# An antibody Fv against a putative Bacillales phosphoesterase

The surface this antibody covers on the putative phosphoesterase SAMN04488137_0998, from Bacillales, is built mainly of loops and strands. It mixes nonpolar side chains with scattered acidic and basic ones.

Target sequence, possibly one domain of the protein: MNYGIAIFPSTDLKDKINSYRKRYDPHYSIIDPHITLKDPFVASDSEINEIVSYIENVAKTSPPIKIHISRVSSFHPVNNVIYLKVNNTEELSSLHEKLYEGPLQHEHPYNFVPHLTLAQKLSDVEHADVLERLKMVEAEYEETVHEFHLLKRDEESDRWNIYKTFTLGKEA

Starting Fv: VH: QVQLQQPGAELVMPGASVKLSCKASGYTFTNRFMHWVKQRPGEGLEWIGEIFAESGRTNDNQKFKGKATLTVDKSSSTAYMQLSSLTSEDSAVYYCARASLYGLGGEIIDYWGQGTSVTVSS VL: DIQMTQSPSSLSASLGGKVTITCKASQDISRNLAWYQHKPGKGPRLLIHYANTLEPGIPSRFSGSGSGRDYSFSISNLEPVDIATYYCLQSFSPATFGAGTKLELK

Co-folded model of the target and the binder:
């Protein structure tokens, strides 16, 4: 089964992001706006229980996460993805690193770039036009989240559904 | 069962156009990209482009701009590729291939048709 | 466009042996890489996605690894059914294939 780990922003931020994703992001219908903490991985039904227990312990010892959005940015030319840049705080980086340890010891990406996708799968021409428009969006924003989620992919619909929600523990 | 049905062969004249079909079944056609890939005899695979079935939005390899036009018919769950102004360089096998949207990790081309062999007569 | 340099272009190996094929991307593709098997008269078959994730039904003697720009694909305990051409594909737009590696048995 395919799993992943992500933060979902507040309903208000999610709705604002979705107003752009509906038009510009083909993944709109299969996953809500999110910050990916751990890339997709495979686990069996017998493995997932140990993984859940590990994540519970990580969550208990991790403080709430500040989502601080500084600007609209793009991964161009590597990828024609337009996103809200999320500041990589020590708390967010630490949470990300712990989710690649223990039973979650998978190949670690070299660069963690937390972000909230607005548009993807754009041609070069579309990317230029959409980026010009989205730069006009007021992006400075801040909220604190107290949860993150283990998601499970439904193979039939391609949708990512919450498998388990984890509450972040102590203030640092 | 995901299936992508393509005609086996097309024989066409130089300078003409041909419209290749790819009929999909066994999945929700409209929420996935369809890709098209070319393989000339004795050569490797070459990506032509992709189309999102719901919207008809395409991303195309610049090399095939003006050569290949991608469309869909949602009511018949069929993707099409039109090749125009055919030359001997267009003689190849053309594959359609479905992509799964992976949400957290992008997308994966996971199922392929058997290919249509296009021969441009001399 | 991202160029994929696949090596070698052909391999000759013995039954029960192991082979390794590499793909190098012209820039970081963050494990957005898949490996395909292609046999004459058939459509390509997905073996591995996201650099190292085996597709359901693919034998464990197939494996993949890598990150950044550098990726490897291996087949251990070679069988006659493994005679095919193998391709890597990076899945950003525009998607690009490696040139392919033709595997033959000695």
């Amino acid at each position: 089964m395919n799993y992943g780990i992500a933060i979902f922003p507040s309903t208000d931020l999610k709705d604002k992001i979705n107003s752009y994703r509906k038009r510009y992001d083909p993944h709109y219908s299969i996953i809500d706006p999110h910050i990916t903490l751990k890339d997709p991985f495979v686990a069996s039904d017998s493995e997932i229980n140990e993984i859940v227990s590990y994540i519970e312990n990580v969550a208990k010892t991790s403080p709430p996460i500040k989502i601080h959005i500084s600007r609209v940015s793009s991964f161009h030319p590597v990828n024609n993805v337009i996103y809200l840049k999320v500041n990589n705080t020590e708390e967010l980086s630490s949470l990300h690193e712990k989710l690649y340890e223990g039973p979650l010891q998978h190949e670690h990406p070299y660069n963690f770039v937390p972000h909230l996708t607005l548009a993807q799968k754009l041609s070069d021409v579309e990317h230029a036009d959409v980026l010009e428009r989205l730069k006009m969006v007021e992006a400075e924003y801040e909220e604190t989240v107290h949860e993150f989620h283990l998601l499970k992919r439904d193979e039939e619909s391609d949708r990512w559904n919450i498998y388990k929600t984890f509450t972040l523990g102590k203030e640092a | 069962q995901v299936q992508l049905q393509q005609p086996g062969a097309e024989l066409v004249m130089p300078g003409a156009s041909v419209k290749l079909s790819c009929k999909a079944s066994g999945y929700t056609f409209t929420n996935r990209f369809m890709h098209w890939v070319k393989q000339r005899p004795g050569e490797g695979l070459e990506w032509i482009g992709e189309i999102f079935a719901e919207s008809g939005r395409t991303n195309d390899n610049q090399k095939f701009k003006g050569k290949a036009t991608l469309t869909v018919d949602k009511s018949s769950s069929t993707a099409y590729m039109q090749l125009s102004s055919l030359t001997s360089e267009d003689s190849a096998v053309y594959y359609c291939a479905r992509a799964s949207l992976y949400g957290l990790g992008g997308e994966i081309i996971d199922y392929w048709g058997q290919g249509t062999s296009v021969t441009v007569s001399s | 466009d991202i160029q994929m340099t696949q090596s070698p272009s052909s391999l000759s190996a013995s039954l029960g042996g192991k082979v390794t094929i590499t793909c190098k991307a012209s820039q970081d593709i963050s494990r957005n890489l898949a490996w395909y098997q292609h046999k004459p008269g058939k459509g390509p078959r997905l073996l591995i996605h996201y650099a190292n994730t085996l597709e359901p039904g693919i034998p464990s003697r197939f494996s993949g690894s890598g990150s950044g720009r550098d990726y490897s694909f291996s087949i251990s305990n070679l069988e006659p059914v493994d005679i095919a051409t193998y391709y890597c594909l990076q899945s950003f737009s525009p998607a690009t294939f490696g040139a392919g590696t033709k595997l033959e048995l000695k």

All structures here are computed, as is every verdict on whether a change helps, harms or preserves binding; nothing is measured. Binder residues are marked HC (heavy chain) or LC (light chain), and unmarked residues belong to the target. Numbering is sequential along each chain and follows no antibody scheme. Each step is compared with the current lead, initially the starting Fv.

## 1. HC 33 and LC 27

The first step changes F to D at position 33 of HC and Q to V at position 27 of LC. HC F33, in CDR-H1, rests against P26 and K121, while LC Q27, in CDR-L1, meets V78.

Predicted binding is much weaker, and the complex cannot be modelled reliably. Aspartate might seem a good partner for K121, but it cannot replace a ring's nonpolar contact with proline and the lysine stem. The LC change may also contribute.

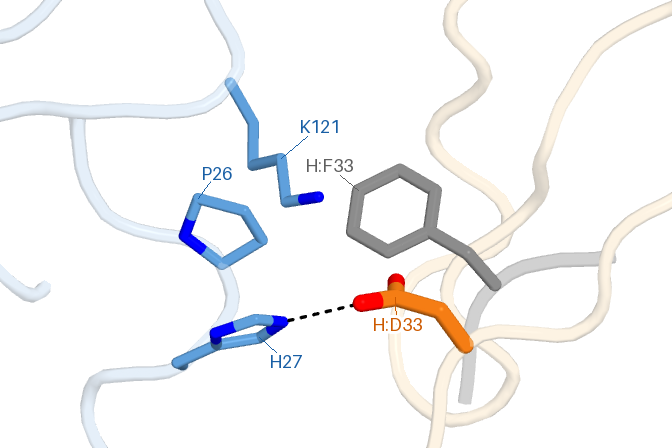
HC F to D at position 33 near P26, H27 and K121, with the old side chain gray, the new one orange and target residues blue. In every panel, a dashed line is a polar contact in that particular model; the text counts only contacts that most of the models share.

## 2. HC 103 and LC 53

Here the changes are G to D at position 103 of HC and T to A at position 53 of LC. HC G103, in CDR-H3, grazes H27, I30, I31, H34 and W160; LC T53 only brushes V42.

The pair is predicted to be severely damaging and leaves the binding geometry uncertain. There may be no room for a charged side chain in the glycine's close surroundings, although the two changes are not separated.

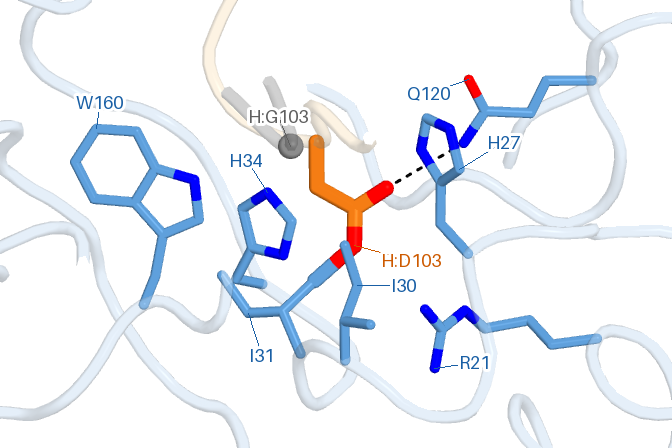
HC G to D at position 103, with H27, I30, I31, H34 and W160 among the residues shown.

## 3. HC 101

A single CDR-H3 change, L to P at position 101 of HC, replaces a side chain lying against H27 and I30.

Predicted binding is far weaker, with no dependable placement of the antibody. Proline shortens the nonpolar reach, restricts the backbone and removes an amide hydrogen, any of which could unsettle the loop.

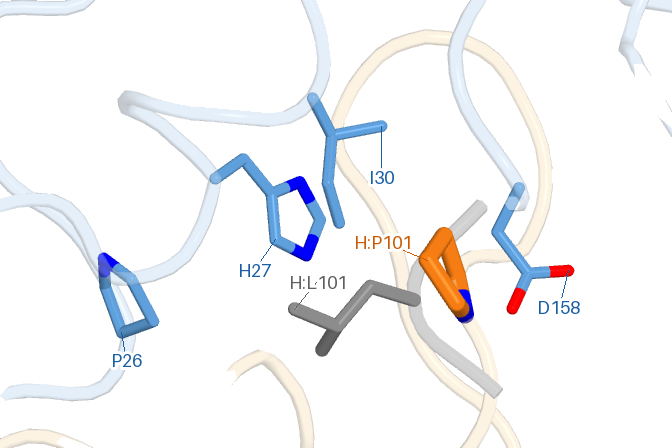
HC L to P at position 101 beside P26, H27, I30 and D158.

## 4. HC 100 and LC 31

This step combines S to D at position 100 of HC with R to Y at position 31 of LC. HC S100 lightly touches R153 and D158, and LC R31 lies against E107.

Together they are predicted to be highly damaging, and the new contacts are unresolved. One change puts an acid near D158 and the other removes a positive charge near E107, so either could spoil the charge match.

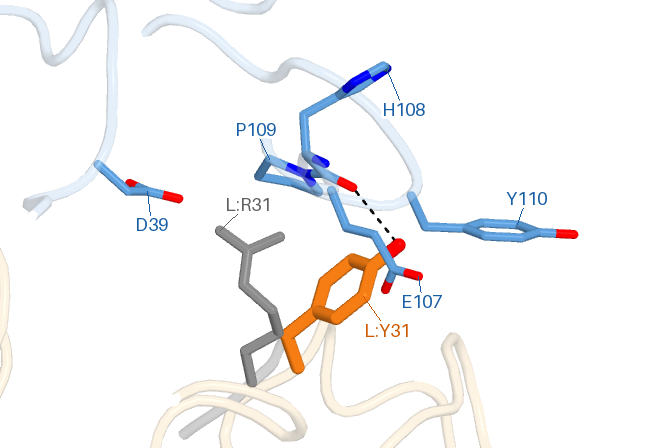
LC R to Y at position 31 near D39, E107, H108, P109 and Y110.

## 5. LC 50

In CDR-L2, the change is Y to N at position 50 of LC. The tyrosine both leans on D39 and hydrogen-bonds to it.

Predicted binding is weaker, and the model offers no trustworthy arrangement. Asparagine can also donate a hydrogen bond, but probably lacks the reach and broad surface that tyrosine presents to D39.

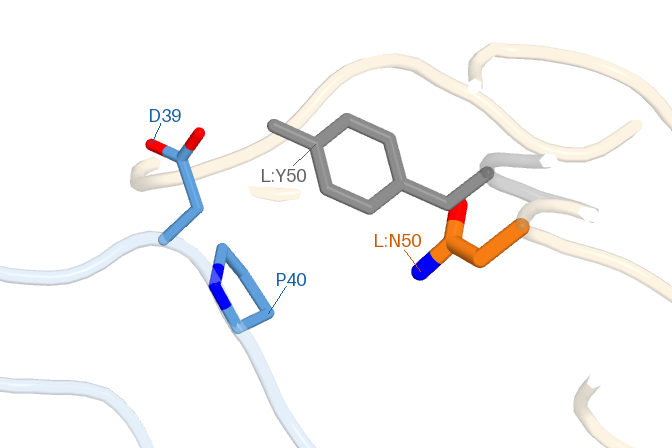
LC Y to N at position 50 beside D39 and P40.

## 6. HC 102 and HC 103

Two neighbours change in HC: Y to F at position 102 and G to R at position 103. HC Y102 contacts N2, P40 and R153, hydrogen-bonding to N2 and, through its backbone, to W160. HC G103 skims the patch around I30 and I31.

The result is much weaker predicted binding, without a credible docked structure. Phenylalanine lacks the hydroxyl, and arginine adds considerable bulk. Crowding at HC 103 would fit step 2 as well, but neither step isolates it.

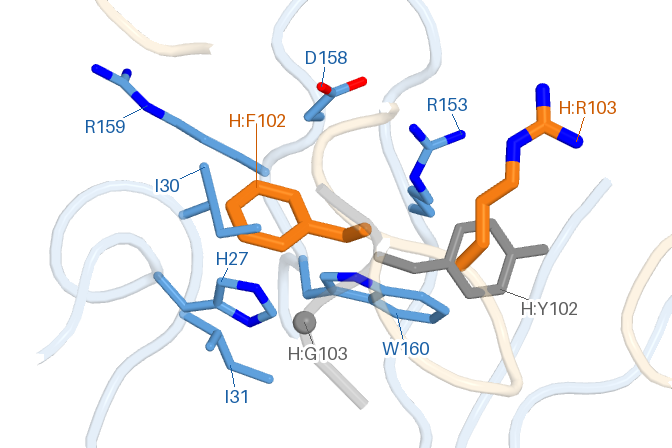
HC Y to F at position 102 and G to R at position 103, overlaid on the earlier design's pose near H27, I30, I31, R153 and W160.

## 7. HC 100

The change is S to P at position 100 of HC, where serine makes only glancing contact with R153 and D158.

It is predicted to be very damaging, and how the variant would sit is unclear. Such faint contacts hardly explain the loss; proline more likely distorts the CDR-H3 backbone.

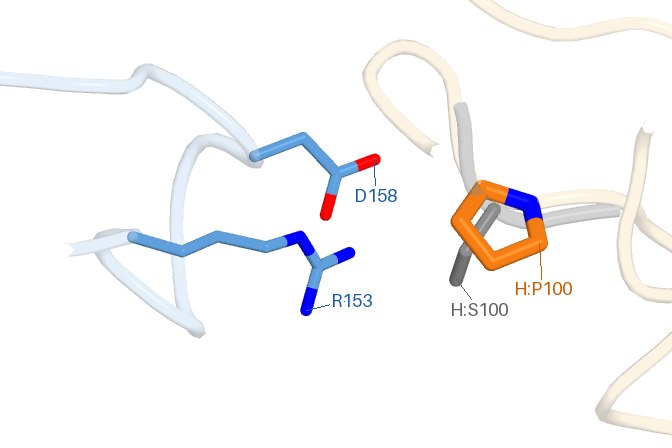
HC S to P at position 100, overlaid on the earlier design's pose beside R153 and D158.

## 8. LC 27

This step changes Q to W at position 27 of LC, the residue that meets V78.

Predicted binding is stronger, and the variant becomes the current lead. Tryptophan keeps the V78 contact and extends to P77, so its broad ring plausibly covers more of this nonpolar patch. The valine of step 1 is much smaller, though its own effect is unknown.

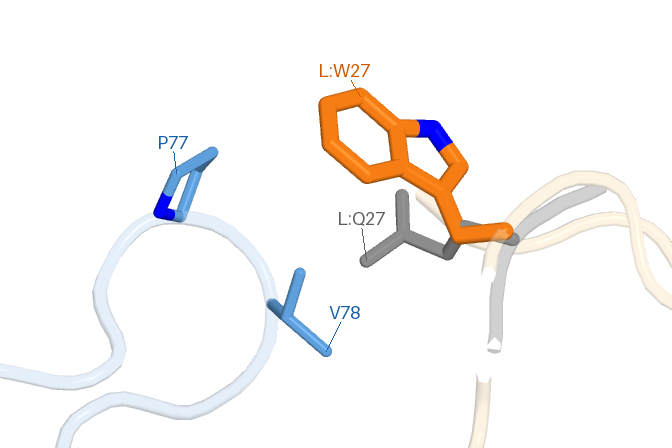
LC Q to W at position 27 next to P77 and V78.

## 9. HC 104

Next comes L to F at position 104 of HC. In the current lead, this leucine nestles among G4, I31, H34, T36 and W160, with a backbone hydrogen bond to H34.

The change is predicted to be tolerated, leaving binding about the same, and is not carried forward. Phenylalanine retains those neighbours and adds P40 and L151, but the hydrogen bond is absent. The pocket appears to accept a larger hydrophobic group without rewarding it.

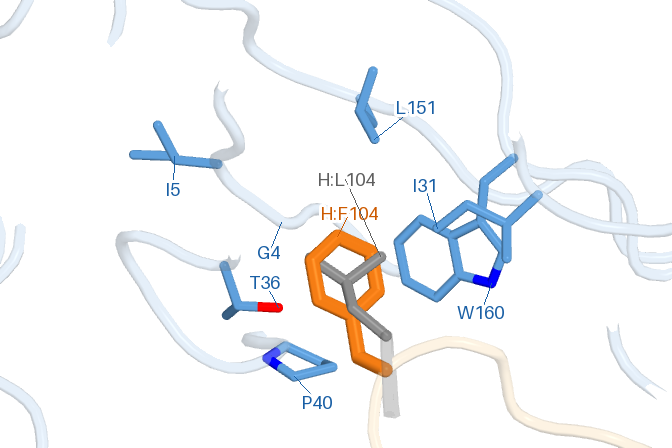
HC L to F at position 104 among G4, I31, T36, P40, L151 and W160.

## 10. HC 33 and HC 50

The HC changes are F to M at position 33 and E to F at position 50. HC F33 contacts P26 and K121, while HC E50 forms a salt bridge with that same lysine.

Predicted binding is far weaker, and no reliable complex emerges. Phenylalanine cannot form the salt bridge, and methionine lacks the flat ring. Disturbing both partners of K121 is a likely cause, with the share of each unknown.

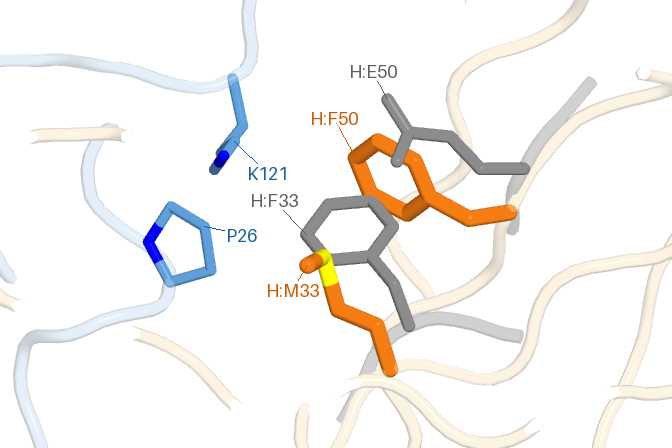
HC F to M at position 33 and E to F at position 50, with P26 and K121.

## 11. HC 52 and HC 110

This step pairs F to P at position 52 with D to N at position 110, both in HC. HC F52, in CDR-H2, lies against P26; HC D110 is just within reach of R153.

The combination is predicted to be badly damaging, with the antibody's position left in doubt. Proline removes a ring from P26 and may bend CDR-H2, while neutralizing the aspartate could lessen attraction to R153.

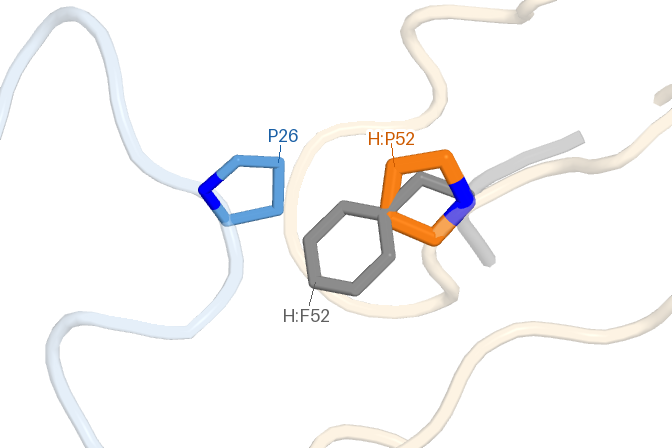
HC F to P at position 52 beside P26.

## 12. HC 100 and LC 93

The changes are S to T at position 100 of HC and S to N at position 93 of LC. Both serines make marginal contact, the first with R153 and D158, the second with N79.

The pair is predicted to be advantageous and joins LC W27 in the current lead. HC T100 settles against D158, while LC N93 contacts V78 and N79 and hydrogen-bonds to the V78 backbone. Elsewhere, HC Y102 shows its backbone bond to W160 again and HC L104 leaves T36. Threonine may suit because it adds surface without aspartate's charge or proline's constraint, but either change could supply the gain.

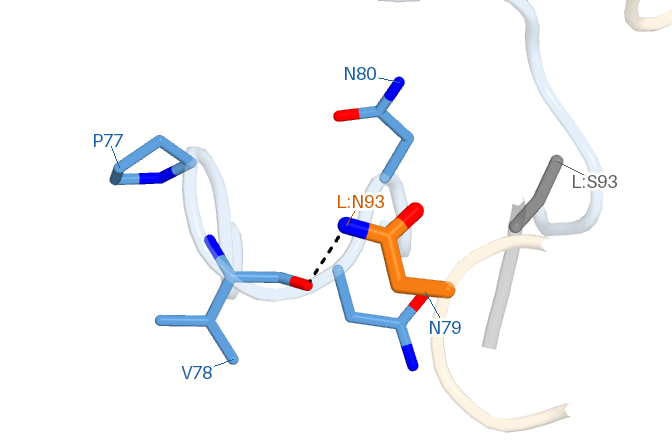
LC S to N at position 93 near P77, V78, N79 and N80.

## 13. HC 32 and HC 104

In HC, the changes are R to H at position 32 and L to Y at position 104. HC R32 forms a salt bridge with D158, and HC L104 sits among G4, I31, H34, P40 and W160.

Predicted binding is much weaker. HC H32 makes a hydrogen bond to D158 in place of the salt bridge, and HC Y102 loses its bonds to N2 and W160. HC Y104 now touches F75 and H115, outside the original pocket, suggesting a shifted binding mode. Since phenylalanine is tolerated there, the added hydroxyl is a suspect, as is the lost arginine.

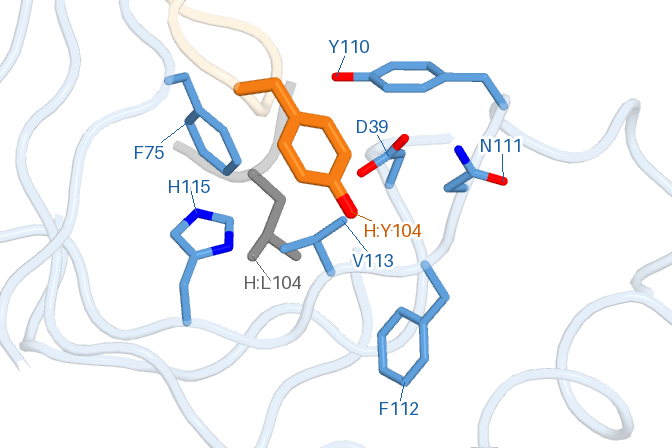
HC L to Y at position 104, with the old binder overlaid on the new pose near F75, Y110, F112 and H115.

## 14. HC 108 and LC 93

This step changes I to A at position 108 of HC and N to S at position 93 of LC, restoring the original serine. HC I108 has no consistent target contact; LC N93 engages V78 and N79.

Predicted binding is stronger, making this the current lead. HC A108 also has no steady contact, and LC S93 merely grazes V78 and K121. Elsewhere, HC L101 gains a backbone hydrogen bond to R153, HC E107 bonds to H27, and HC R57 lies against E126. HC L101 leaves P26 and H27, and HC Y102 loses its bond to N2. The changed residues' own contacts do not explain the gain; a smaller side chain may let CDR-H3 resettle.

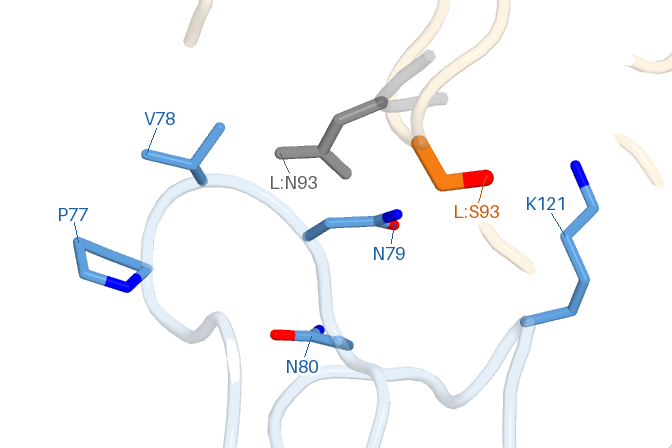
LC N to S at position 93 near V78, N79 and K121.

## 15. HC 33 and HC 101

The HC changes are F to L at position 33 and L to F at position 101. HC F33 touches P26 and K121, while HC L101 contacts I30 and D158 and bonds through its backbone to R153.

The exchange is predicted to be strongly damaging and is not kept. HC L33 retains only K121, and HC F101 meets P26, H27 and I30, losing D158 and R153. The hydrogen bonds from HC G103 to H27 and HC N59 to S123 disappear. HC L104 gains contacts and HC E107 forms a salt bridge with K121, evidently without compensating. Side-chain shape seems to matter at one or both positions, even when hydrophobicity is preserved.

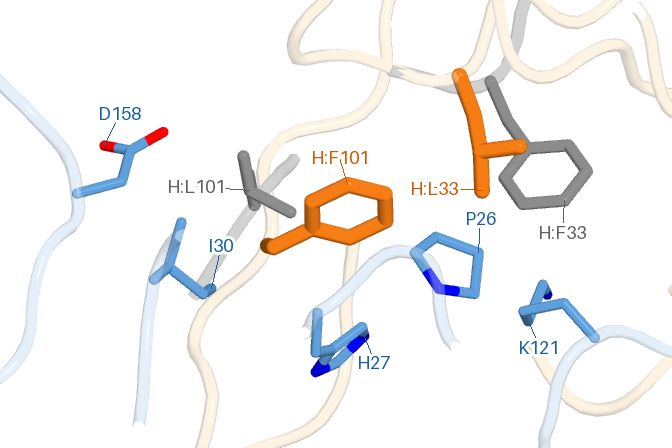
HC L to F at position 101 and F to L at position 33, among P26, H27, I30, K121 and D158.

## The resulting design

The best design overall comes from step 14. It carries LC Q to W at position 27, HC S to T at position 100 and HC I to A at position 108. Its predicted binding is much stronger than that of the starting Fv, and its interface is modelled with confidence.

Final sequence: VH: QVQLQQPGAELVMPGASVKLSCKASGYTFTNRFMHWVKQRPGEGLEWIGEIFAESGRTNDNQKFKGKATLTVDKSSSTAYMQLSSLTSEDSAVYYCARATLYGLGGEAIDYWGQGTSVTVSS VL: DIQMTQSPSSLSASLGGKVTITCKASWDISRNLAWYQHKPGKGPRLLIHYANTLEPGIPSRFSGSGSGRDYSFSISNLEPVDIATYYCLQSFSPATFGAGTKLELK

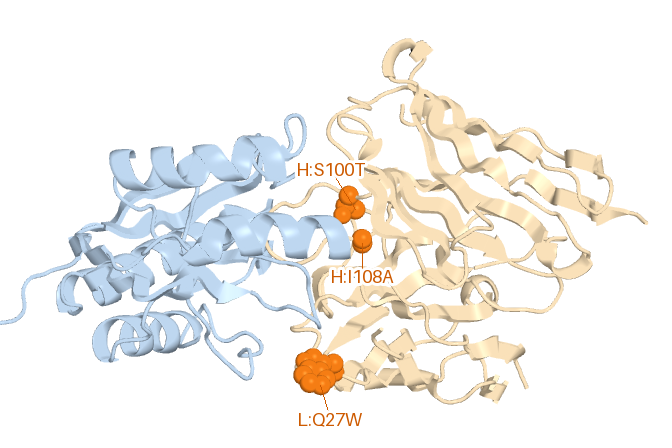
The final complex, with the target pale blue, the binder pale orange and side chains that differ from the start as orange spheres.

## What this target wants from a binder

The predictions favor a CDR-H3 with a small, neutral residue such as threonine at HC 100, leucine at HC 101, an aromatic ring against R153 at HC 102, and glycine at HC 103. Leucine or phenylalanine at HC 104 fills the pocket by I31 and W160. Alanine at HC 108 accompanies a gain, although it is never tested alone.

Around this loop, the favored design holds P26 with the rings of HC F33 and HC F52. It pairs HC E50 with K121, HC R32 with D158, HC R57 with E126, and LC R31 with D39. The clearest single-change evidence supports tryptophan at LC 27, against V78, and tyrosine at LC 50, against D39.

The predictions argue against proline at HC 100 or HC 101 and against shortening LC Y50 to asparagine. On the less direct evidence of paired changes, they also disfavor charged side chains at HC 103, tyrosine at HC 104, removing the rings beside P26, and giving up salt bridges.